# Nanobody substitutions against a Flavobacteriales carboxypeptidase regulatory-like domain

The target is a carboxypeptidase regulatory-like domain-containing protein from a Flavobacteriales bacterium.

Target sequence: MLRVLLFPFLFATAFLQAQTAKLDLLNSVQVQGFVSDSLTGKPVYDCLVEYYTIEGQRKAVSSVNEDGRYSMFIPVGKPFELRITKENGYCEMRRNVEAVPFGVKEFRKDLYLQPHALHP

Starting nanobody, numbered sequentially along the chain: QVQLQESGGGSVQAGGSLRLSCVASGSISGFDLMDWYRQAPGKQRELVAGIASNGYIQYGDFVKGRFTISRDNAKNTVYLQMDSLKPEDTAVYYCAAVRGTPTRPAKRYWGHGTQVTVSS

Structure prediction before any mutation:
């Protein structure tokens, strides 16, 4: 009796978890864009773009290529935060991004880094 | 606290191949991102390839399918297979690793570099 009840419950739980994981894969979008100097408009490479959940958990990191381009996969339907850092010459930047709608395959988000003040 | 050691550099004729290796102190499964960068004399350091902890791979546009990044967690090693090498690929190649905590921004750690020289 108890084993029979436990077995259907465990099977249903495993099925729900598998279905949820499949839905998460189908509900991700490629977020990509360019990182540029906010004053000059020139590409800023050699930096990191980090994806954080609104709960403050880092889930992914991208480097930036020679053209300033980054790319990563982020779940749709939830807001998120992007943080951009570079070792020298720029302030850390944080950008809150509203949820990308379901069904969107690619979403562009260009990012701009502010140079450190050269003269206060 | 993070140490990276590159190997596999050297001299090769145009059209040849090299395989670079990067061994990390500690487990590479704990890094958010493992990258290869290169820097030729008088040029800016540029991304060659990166592999994120979620398996996403990014290449510099100049790679054009000639290089392949991979990782072997059991050997704690990241590889760069470089095929169809050209003289303009001559540079010092650096391994880089990215790690952070939920409370600190991710930080990039650099290896010492390995020289690759491609003669015509």
């Amino acid at each position: 009796m108890l084993r029979v009840l436990l077995f259907p419950f465990l099977f249903a739980t495993a099925f729900l978890q598998a279905q949820t994981a499949k839905l998460d894969l189908l509900n991700s979008v490629q977020v990509q864009g360019f990182v540029s100097d906010s004053l000059t408009g020139k590409p800023v490479y050699d930096c990191l773009v980090e994806y954080y959940t609104i709960e403050g958990q880092r889930k992914a990191v991208s480097s930036v290529n020679e053209d300033g381009r980054y790319s990563m996969f982020i779940p749709v339907g939830k807001p998120f935060e992007l943080r951009i850092t570079k070792e020298n010459g720029y302030c850390e930047m944080r950008r809150n991004v509203e949820a990308v709608p379901f069904g969107v395959k690619e979403f562009r988000k260009d990012l701009y880094l502010q140079p450190h003040a050269l003269h206060p | 606290q993070v140490q990276l050691q590159e190997s596999g550099g050297g001299s090769v004729q145009a059209g040849g191949s090299l395989r670079l290796s990067c061994v990390a102190s500690g487990s590479i499964s704990g890094f958010d991102l493992m990258d290869w960068y290169r820097q030729a004399p008088g040029k800016q350091r540029e991304l060659v390839a990166g592999i994120a902890s979620n398996g996403y791979i990014q290449y510099g546009d100049f790679v054009k399918g000639r290089f392949t990044i991979s990782r072997d967690n059991a050997k704690n090693t990241v590889y760069l297979q470089m095929d169809s090498l050209k003289p303009e690929d001559t540079a010092v190649y650096y391994c880089a690793a990215v790690r952070g905590t939920p409370t600190r921004p991710a930080k990039r750690y650099w290896g010492h570099g390995t020289q690759v020289t491609v003669s015509s």

Every structure and binding outcome here is computed, and none has been measured.

## Arg99Gln and Thr101Arg

This pair of CDR3 substitutions is predicted to weaken binding relative to the starting design, which remains the reference. There, Arg99 has no steady target contact, while the backbone of Thr101 hydrogen-bonds to the target's Arg58. The mutant yields no reliable pose. An arginine at 101 might be repelled by Arg58, but the two substitutions cannot be separated.

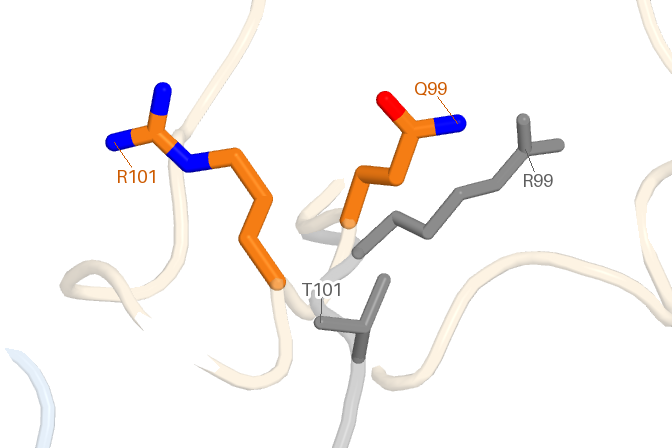
Thr101Arg and Arg99Gln, with old side chains in gray and new ones in orange; target residues, blue in these close-ups, are too distant to appear here. Throughout, dashed lines are the polar contacts of just the one model drawn; the text follows the consensus of the predictions, so the two can differ.

## Pro105Asn

Pro105Asn, in CDR3, is predicted to be neutral and is not kept. The proline only grazes the target's Glu50 and Glu92, whereas asparagine hydrogen-bonds to the target's Tyr52 and Glu92. The new bonds may merely offset the cost of shedding water and loosening the loop.

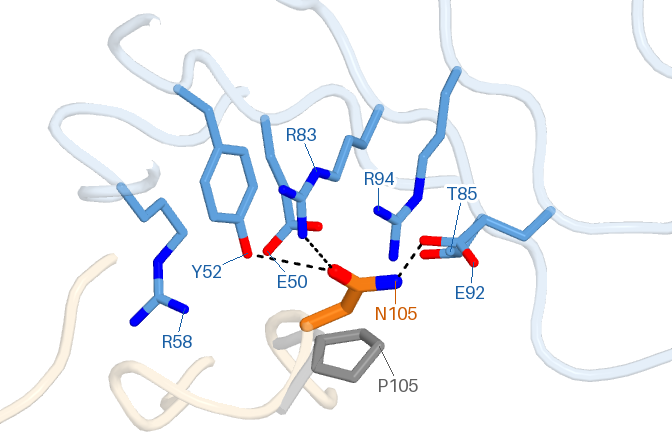
Pro105Asn among target residues including Glu50, Tyr52 and Glu92.

## Thr101Pro

With Thr101Pro, computed binding goes up, and this mutant becomes the reference. Position 101 keeps its backbone hydrogen bond to the target's Arg58, so the differences lie around it. The binder's Pro102 gains a backbone-to-backbone bond with Arg58, and the backbone of its Arg104 bonds to the target's Tyr52 and Arg58. In exchange, the binder's Ala106 stops packing on target Glu50, and its Arg108 loses a bond to target Ser63. Proline plausibly steadies CDR3 in a shape that presents more backbone to Arg58.

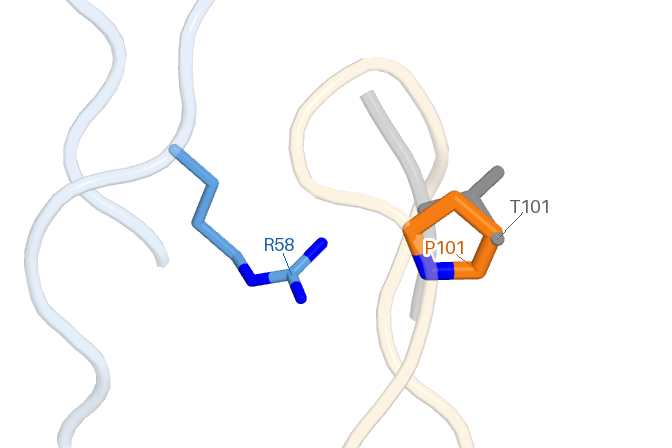
Thr101Pro beside the target's Arg58.

## Ala106Glu

Ala106Glu is predicted to be strongly deleterious. In the reference, this CDR3 alanine packs against the target's Arg58 and hydrogen-bonds through its backbone to the target's Glu50. The mutant cannot be placed with confidence. Although glutamate could in principle pair with Arg58, it also brings bulk and a like charge close to Glu50, which probably outweighs any attraction.

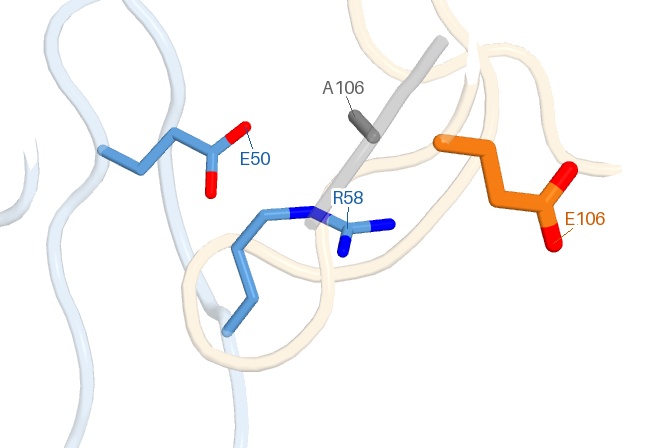
Ala106Glu laid onto the reference pose, with the target's Glu50 and Arg58.

## Pro101Thr and Arg104Ser

Together, Pro101Thr and Arg104Ser are expected to reduce affinity. Both original CDR3 residues bond to the target's Arg58 through their backbones, and Arg104 reaches the target's Tyr52 in the same way. No dependable pose remains. Since these bonds need no particular side chain, altered loop shape is a likely cause. Reversing the favorable proline substitution may account for some of the loss, with the serine's share unresolved.

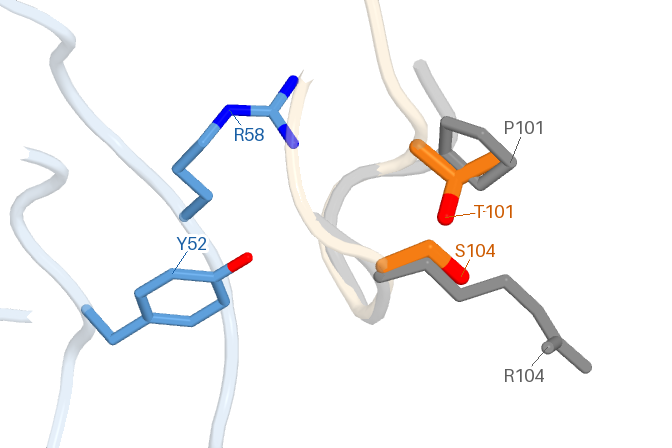
Arg104Ser and Pro101Thr near the target's Tyr52 and Arg58.

## Arg108Asp

Computed binding drops sharply with Arg108Asp. This CDR3 arginine does three jobs on the target: it forms a salt bridge with Asp46, hydrogen-bonds to the backbone of Cys47 and packs on Leu48. Aspartate is much shorter and would face Asp46 with a like charge, which plausibly explains why no credible complex emerges.

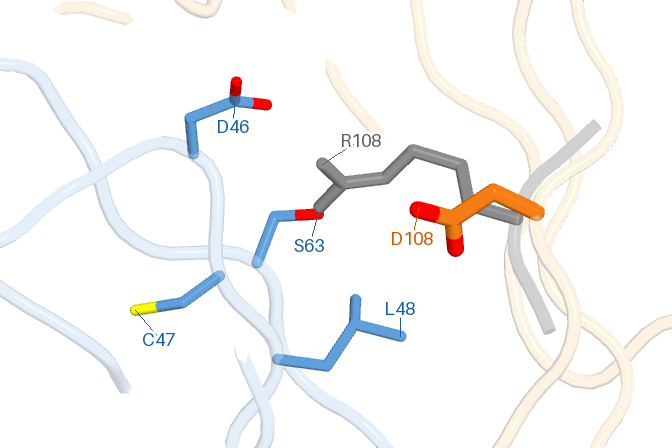
Arg108Asp laid onto the reference pose, with the target's Asp46, Cys47, Leu48 and Ser63.

## Val98Thr and Pro102Leu

The mutant carrying Val98Thr and Pro102Leu is predicted to bind far more weakly. In the reference CDR3, Val98 rests on the target's Leu48, and Pro102 makes a main-chain bond with the main chain of the target's Arg58. The mutant has no trustworthy pose. Threonine would put a hydroxyl into a nonpolar contact, and leucine would remove a constraint on the loop; either could be responsible.

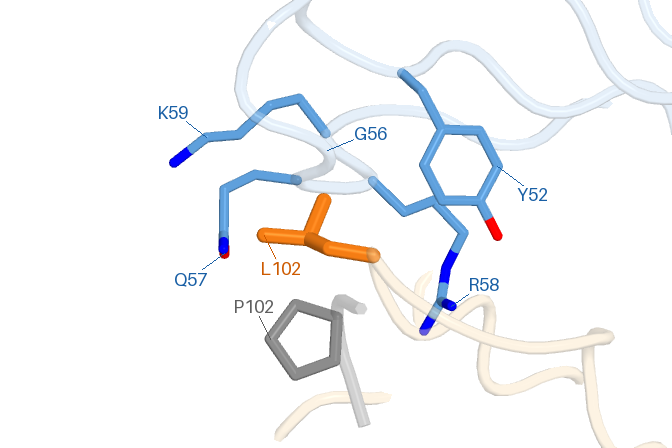
Pro102Leu laid onto the reference pose, near the target's Tyr52 and the stretch from Gly56 to Lys59.

## Asp32Lys

Asp32Lys, in CDR1, is expected to reduce affinity greatly. The aspartate forms a salt bridge with the target's Arg58 and packs on the target's Val61, and with lysine the binder finds no convincing placement. Charge reversal likely turns attraction into repulsion at the same arginine that CDR3 grips.

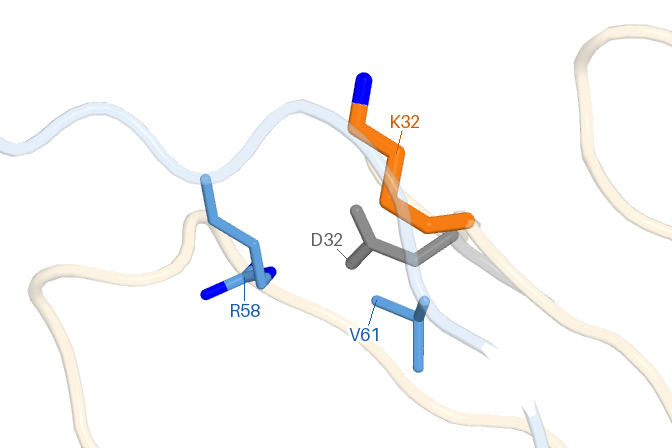
Asp32Lys laid onto the reference pose, with the target's Arg58 and Val61.

## Ala106Lys

Ala106Lys leaves computed binding about the same, so the reference keeps alanine. The binder adopts a different pose, however. The alanine's contacts with the target's Glu50 and Arg58 give way to a lysine that just brushes the target's Thr85. The result therefore does not show that lysine fits the original site, and these contacts do not explain the tie.

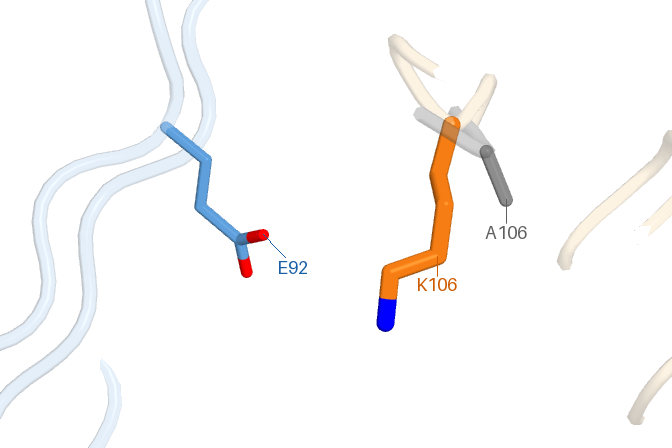
Ala106Lys with the old binder laid onto the new pose, near the target's Glu92.

## Tyr56Phe and Ala106Met

Combining Tyr56Phe in CDR2 with Ala106Met in CDR3 is predicted to be deleterious. Phenylalanine still packs on the target's Ser71 and Phe73 and adds Met72, but loses the tyrosine's hydrogen bonds to the target's Gln30 and Ser71. Methionine packs on the target's Glu50, Arg58 and Val61, without the alanine's backbone bond to Glu50.

Elsewhere, the binder's Asp32 leaves target Val61. Near the target's Glu66, the binder's Asp61 loses both a backbone bond and a like-charge approach, while its Glu46 moves close. The added packing apparently fails to repay the lost hydrogen bonds, though neither substitution can be blamed alone.

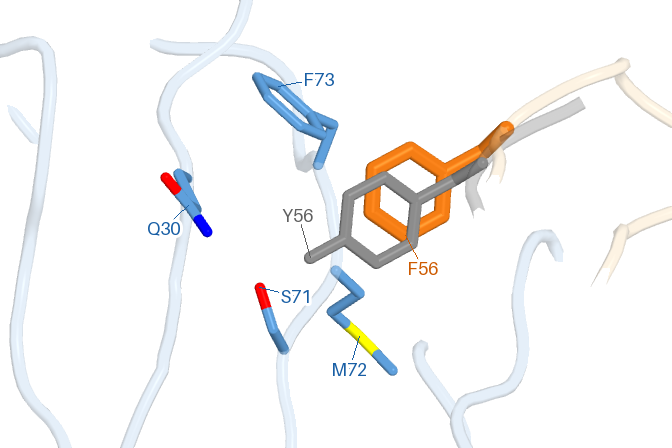
Tyr56Phe with the target's Gln30, Ser71, Met72 and Phe73.

## Tyr56His and Gln58Met

These two CDR2 substitutions are predicted to strengthen binding greatly, and both enter the reference. Histidine gives up the tyrosine's hydrogen bond to the target's Gln30, but bonds to both the side chain and backbone of target Ser71 and packs on Gln30, Ser71, Met72 and Phe73. At binder position 58, glutamine's bond to the backbone of target Ser63 is replaced by methionine packing on the target's Val64, Tyr70 and Ser71.

The binder's Asp61 also gains a bond to target Asn65, and the backbone bonds to target Arg58 shift from binder residues 100–102 to Arg99 and Thr103. A compact polar ring and a flexible nonpolar chain seem well matched to this partly aromatic surface, but the credit belongs to the pair.

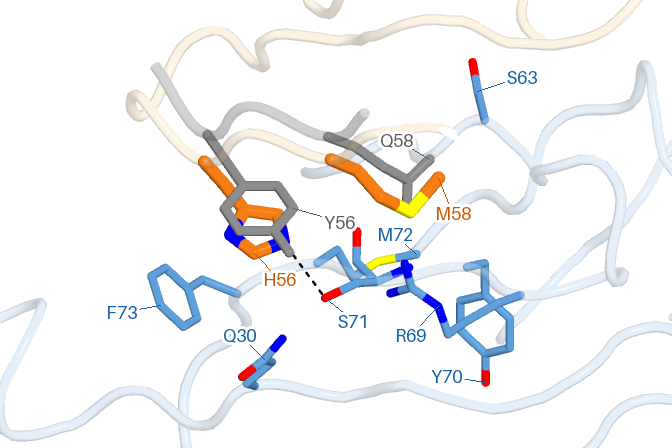
Gln58Met and Tyr56His against target residues including Gln30, Ser63, Tyr70, Ser71 and Phe73.

## Asp32Gln and Val98Ala

Computed binding falls steeply with Asp32Gln and Val98Ala, and no reliable pose is found. In CDR1, glutamine lacks the charge behind the salt bridge to the target's Arg58. In CDR3, alanine offers less surface than valine to the target's Leu48. Both losses are plausible causes, so this mutant does not establish whether a neutral residue at 32 would be tolerated alone.

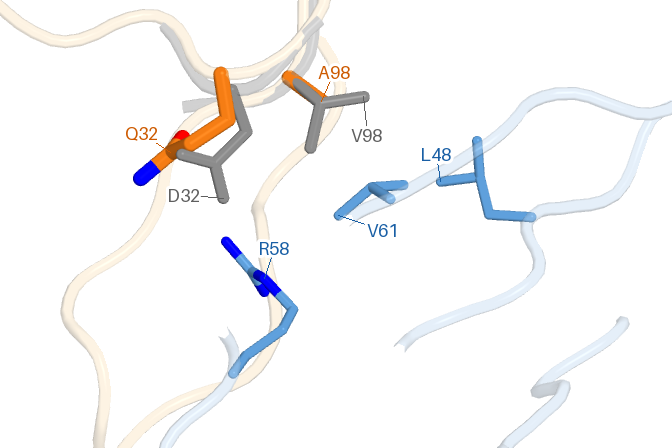
Asp32Gln and Val98Ala laid onto the reference pose, with the target's Leu48, Arg58 and Val61.

## Pro105Leu and Arg108Thr

Pro105Leu with Arg108Thr, both in CDR3, is predicted to weaken binding severely. Pro105 has only glancing contacts with the target's Glu50, Tyr52, Arg58 and Thr85, whereas Arg108 engages the target's Asp46, Cys47 and Leu48. The mutant cannot be confidently positioned. Threonine has neither arginine's charge nor its reach, making it the likelier cause, although leucine could also disturb the loop.

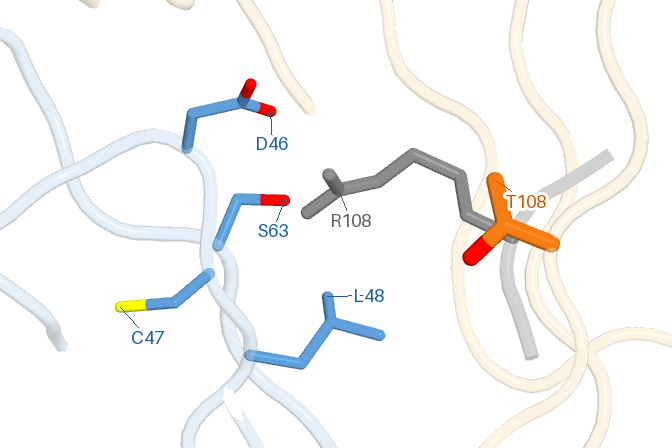
Arg108Thr laid onto the reference pose, with the target's Asp46, Cys47, Leu48 and Ser63.

## Ala106Val

The Ala106Val mutant is predicted to bind more weakly. Valine packs on the target's Glu50 and Arg58 just as alanine does, but the backbone hydrogen bond to Glu50 disappears, as it does with methionine. A larger side chain probably holds this part of CDR3 too far off the surface. That would also fit the lost pose with glutamate and the altered pose with lysine.

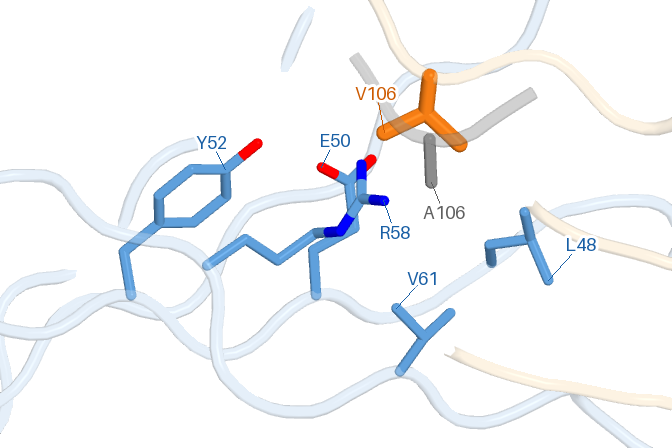
Ala106Val among the target's Leu48, Glu50, Tyr52, Arg58 and Val61.

## Leu33Val and Val98Pro

A large loss of affinity is expected from Leu33Val with Val98Pro. In the reference, CDR1's Leu33 lies across the target's Val61, Ser62 and Ser63, and CDR3's Val98 covers the target's Leu48. No credible pose survives the change. The shorter valine may leave a gap and proline may distort the base of CDR3, but their effects are not isolated.

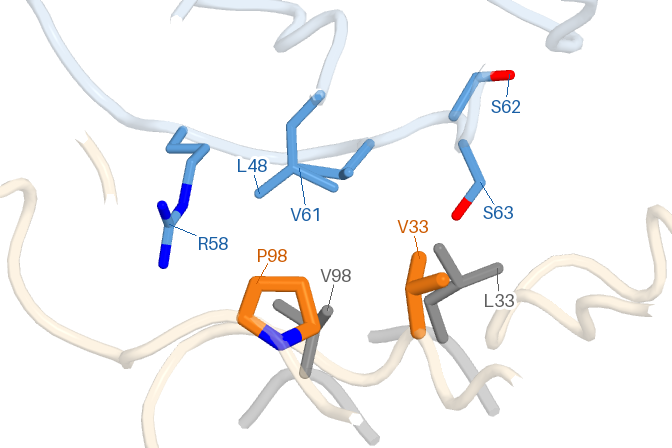
Leu33Val and Val98Pro, with the target's Leu48, Arg58, Val61, Ser62 and Ser63.

## Tyr59Phe and Pro101Ile

Tyr59Phe in CDR2 with Pro101Ile in CDR3 is predicted to be beneficial, and both are carried forward. The tyrosine only skims the target's Asn65 and Arg69, while phenylalanine makes a backbone hydrogen bond to Asn65. Isoleucine, like the proline in this reference, has minimal contact with the target's Arg58.

Some packing is lost: binder Leu33 from target Ser63, His56 from target Gln30, and Met58 from target Val64. The new backbone bond may help, but the contacts do not clearly explain the gain or assign it to either substitution.

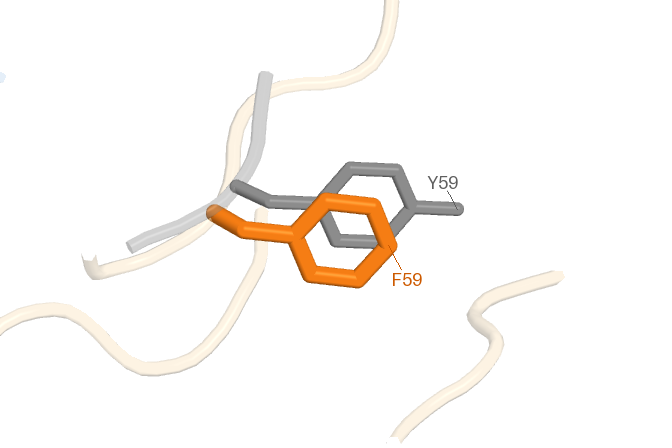
Tyr59Phe, with no target residue close enough to be drawn.

## Pro102Gln

Pro102Gln, in CDR3, is predicted to be highly deleterious. Glutamine still hydrogen-bonds to the backbone of the target's Arg58, but the proline's backbone-to-backbone bond is gone. The backbone bond from binder Arg99 to Arg58 is replaced by one from Gly100. The binder's Leu33 shifts from target Val61 to Ser63, which also gains a bond from binder Arg108. These exchanges hardly explain so large a drop, though proline may be needed to hold the loop's shape.

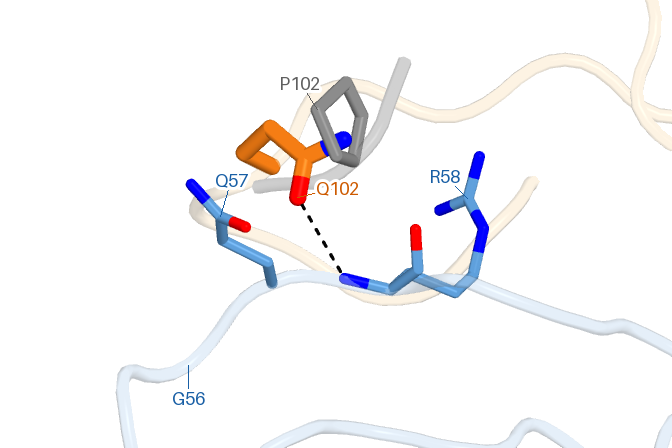
Pro102Gln beside the target's Gly56, Gln57 and Arg58.

## What this target wants from a binder

The best design carries Tyr56His, Gln58Met, Tyr59Phe and Thr101Ile. It has a confidently modelled interface and is predicted to bind far more tightly than the starting nanobody.

Final sequence: QVQLQESGGGSVQAGGSLRLSCVASGSISGFDLMDWYRQAPGKQRELVAGIASNGHIMFGDFVKGRFTISRDNAKNTVYLQMDSLKPEDTAVYYCAAVRGIPTRPAKRYWGHGTQVTVSS

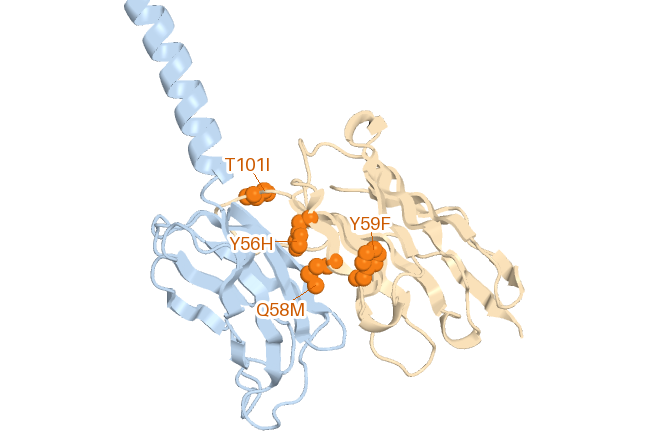
The final complex, with the target in pale blue, the binder in pale orange and side chains that differ from the start as orange spheres.

The predictions favor a binder that holds the target's Arg58 with an acidic side chain at position 32 and with backbone bonds from CDR3. In that loop they favor proline at 102 and a small alanine at 106, whose backbone can reach target Glu50. Position 101 does well with proline or, alongside Phe59, isoleucine.

At the target's Asp46 and Leu48, the predictions favor a long, positive side chain, supplied by Arg108. Nonpolar Val98 on target Leu48 and Leu33 on target Val61 also appear worth keeping, though both are changed only in double mutants. The largest predicted gain comes at the target strand from Tyr70 to Phe73, with a hydrogen-bonding histidine at 56 and a nonpolar methionine at 58.

Several untested binder residues complete the modelled interface. Asp35 bonds to target Ser63, Gln44 bonds to target Tyr45, and Arg45 pairs with target Asp46. Leu47 packs on the target's Ser63 and Asn65, while Asp61 and Phe62 engage the target between Asn65 and Arg69.

The predictions argue against reversing the charge at 32 or 108, replacing Pro102, and adding bulk or negative charge at 106. Extra contacts alone are a poor guide, since the new hydrogen bonds from Asn105 bring no computed gain.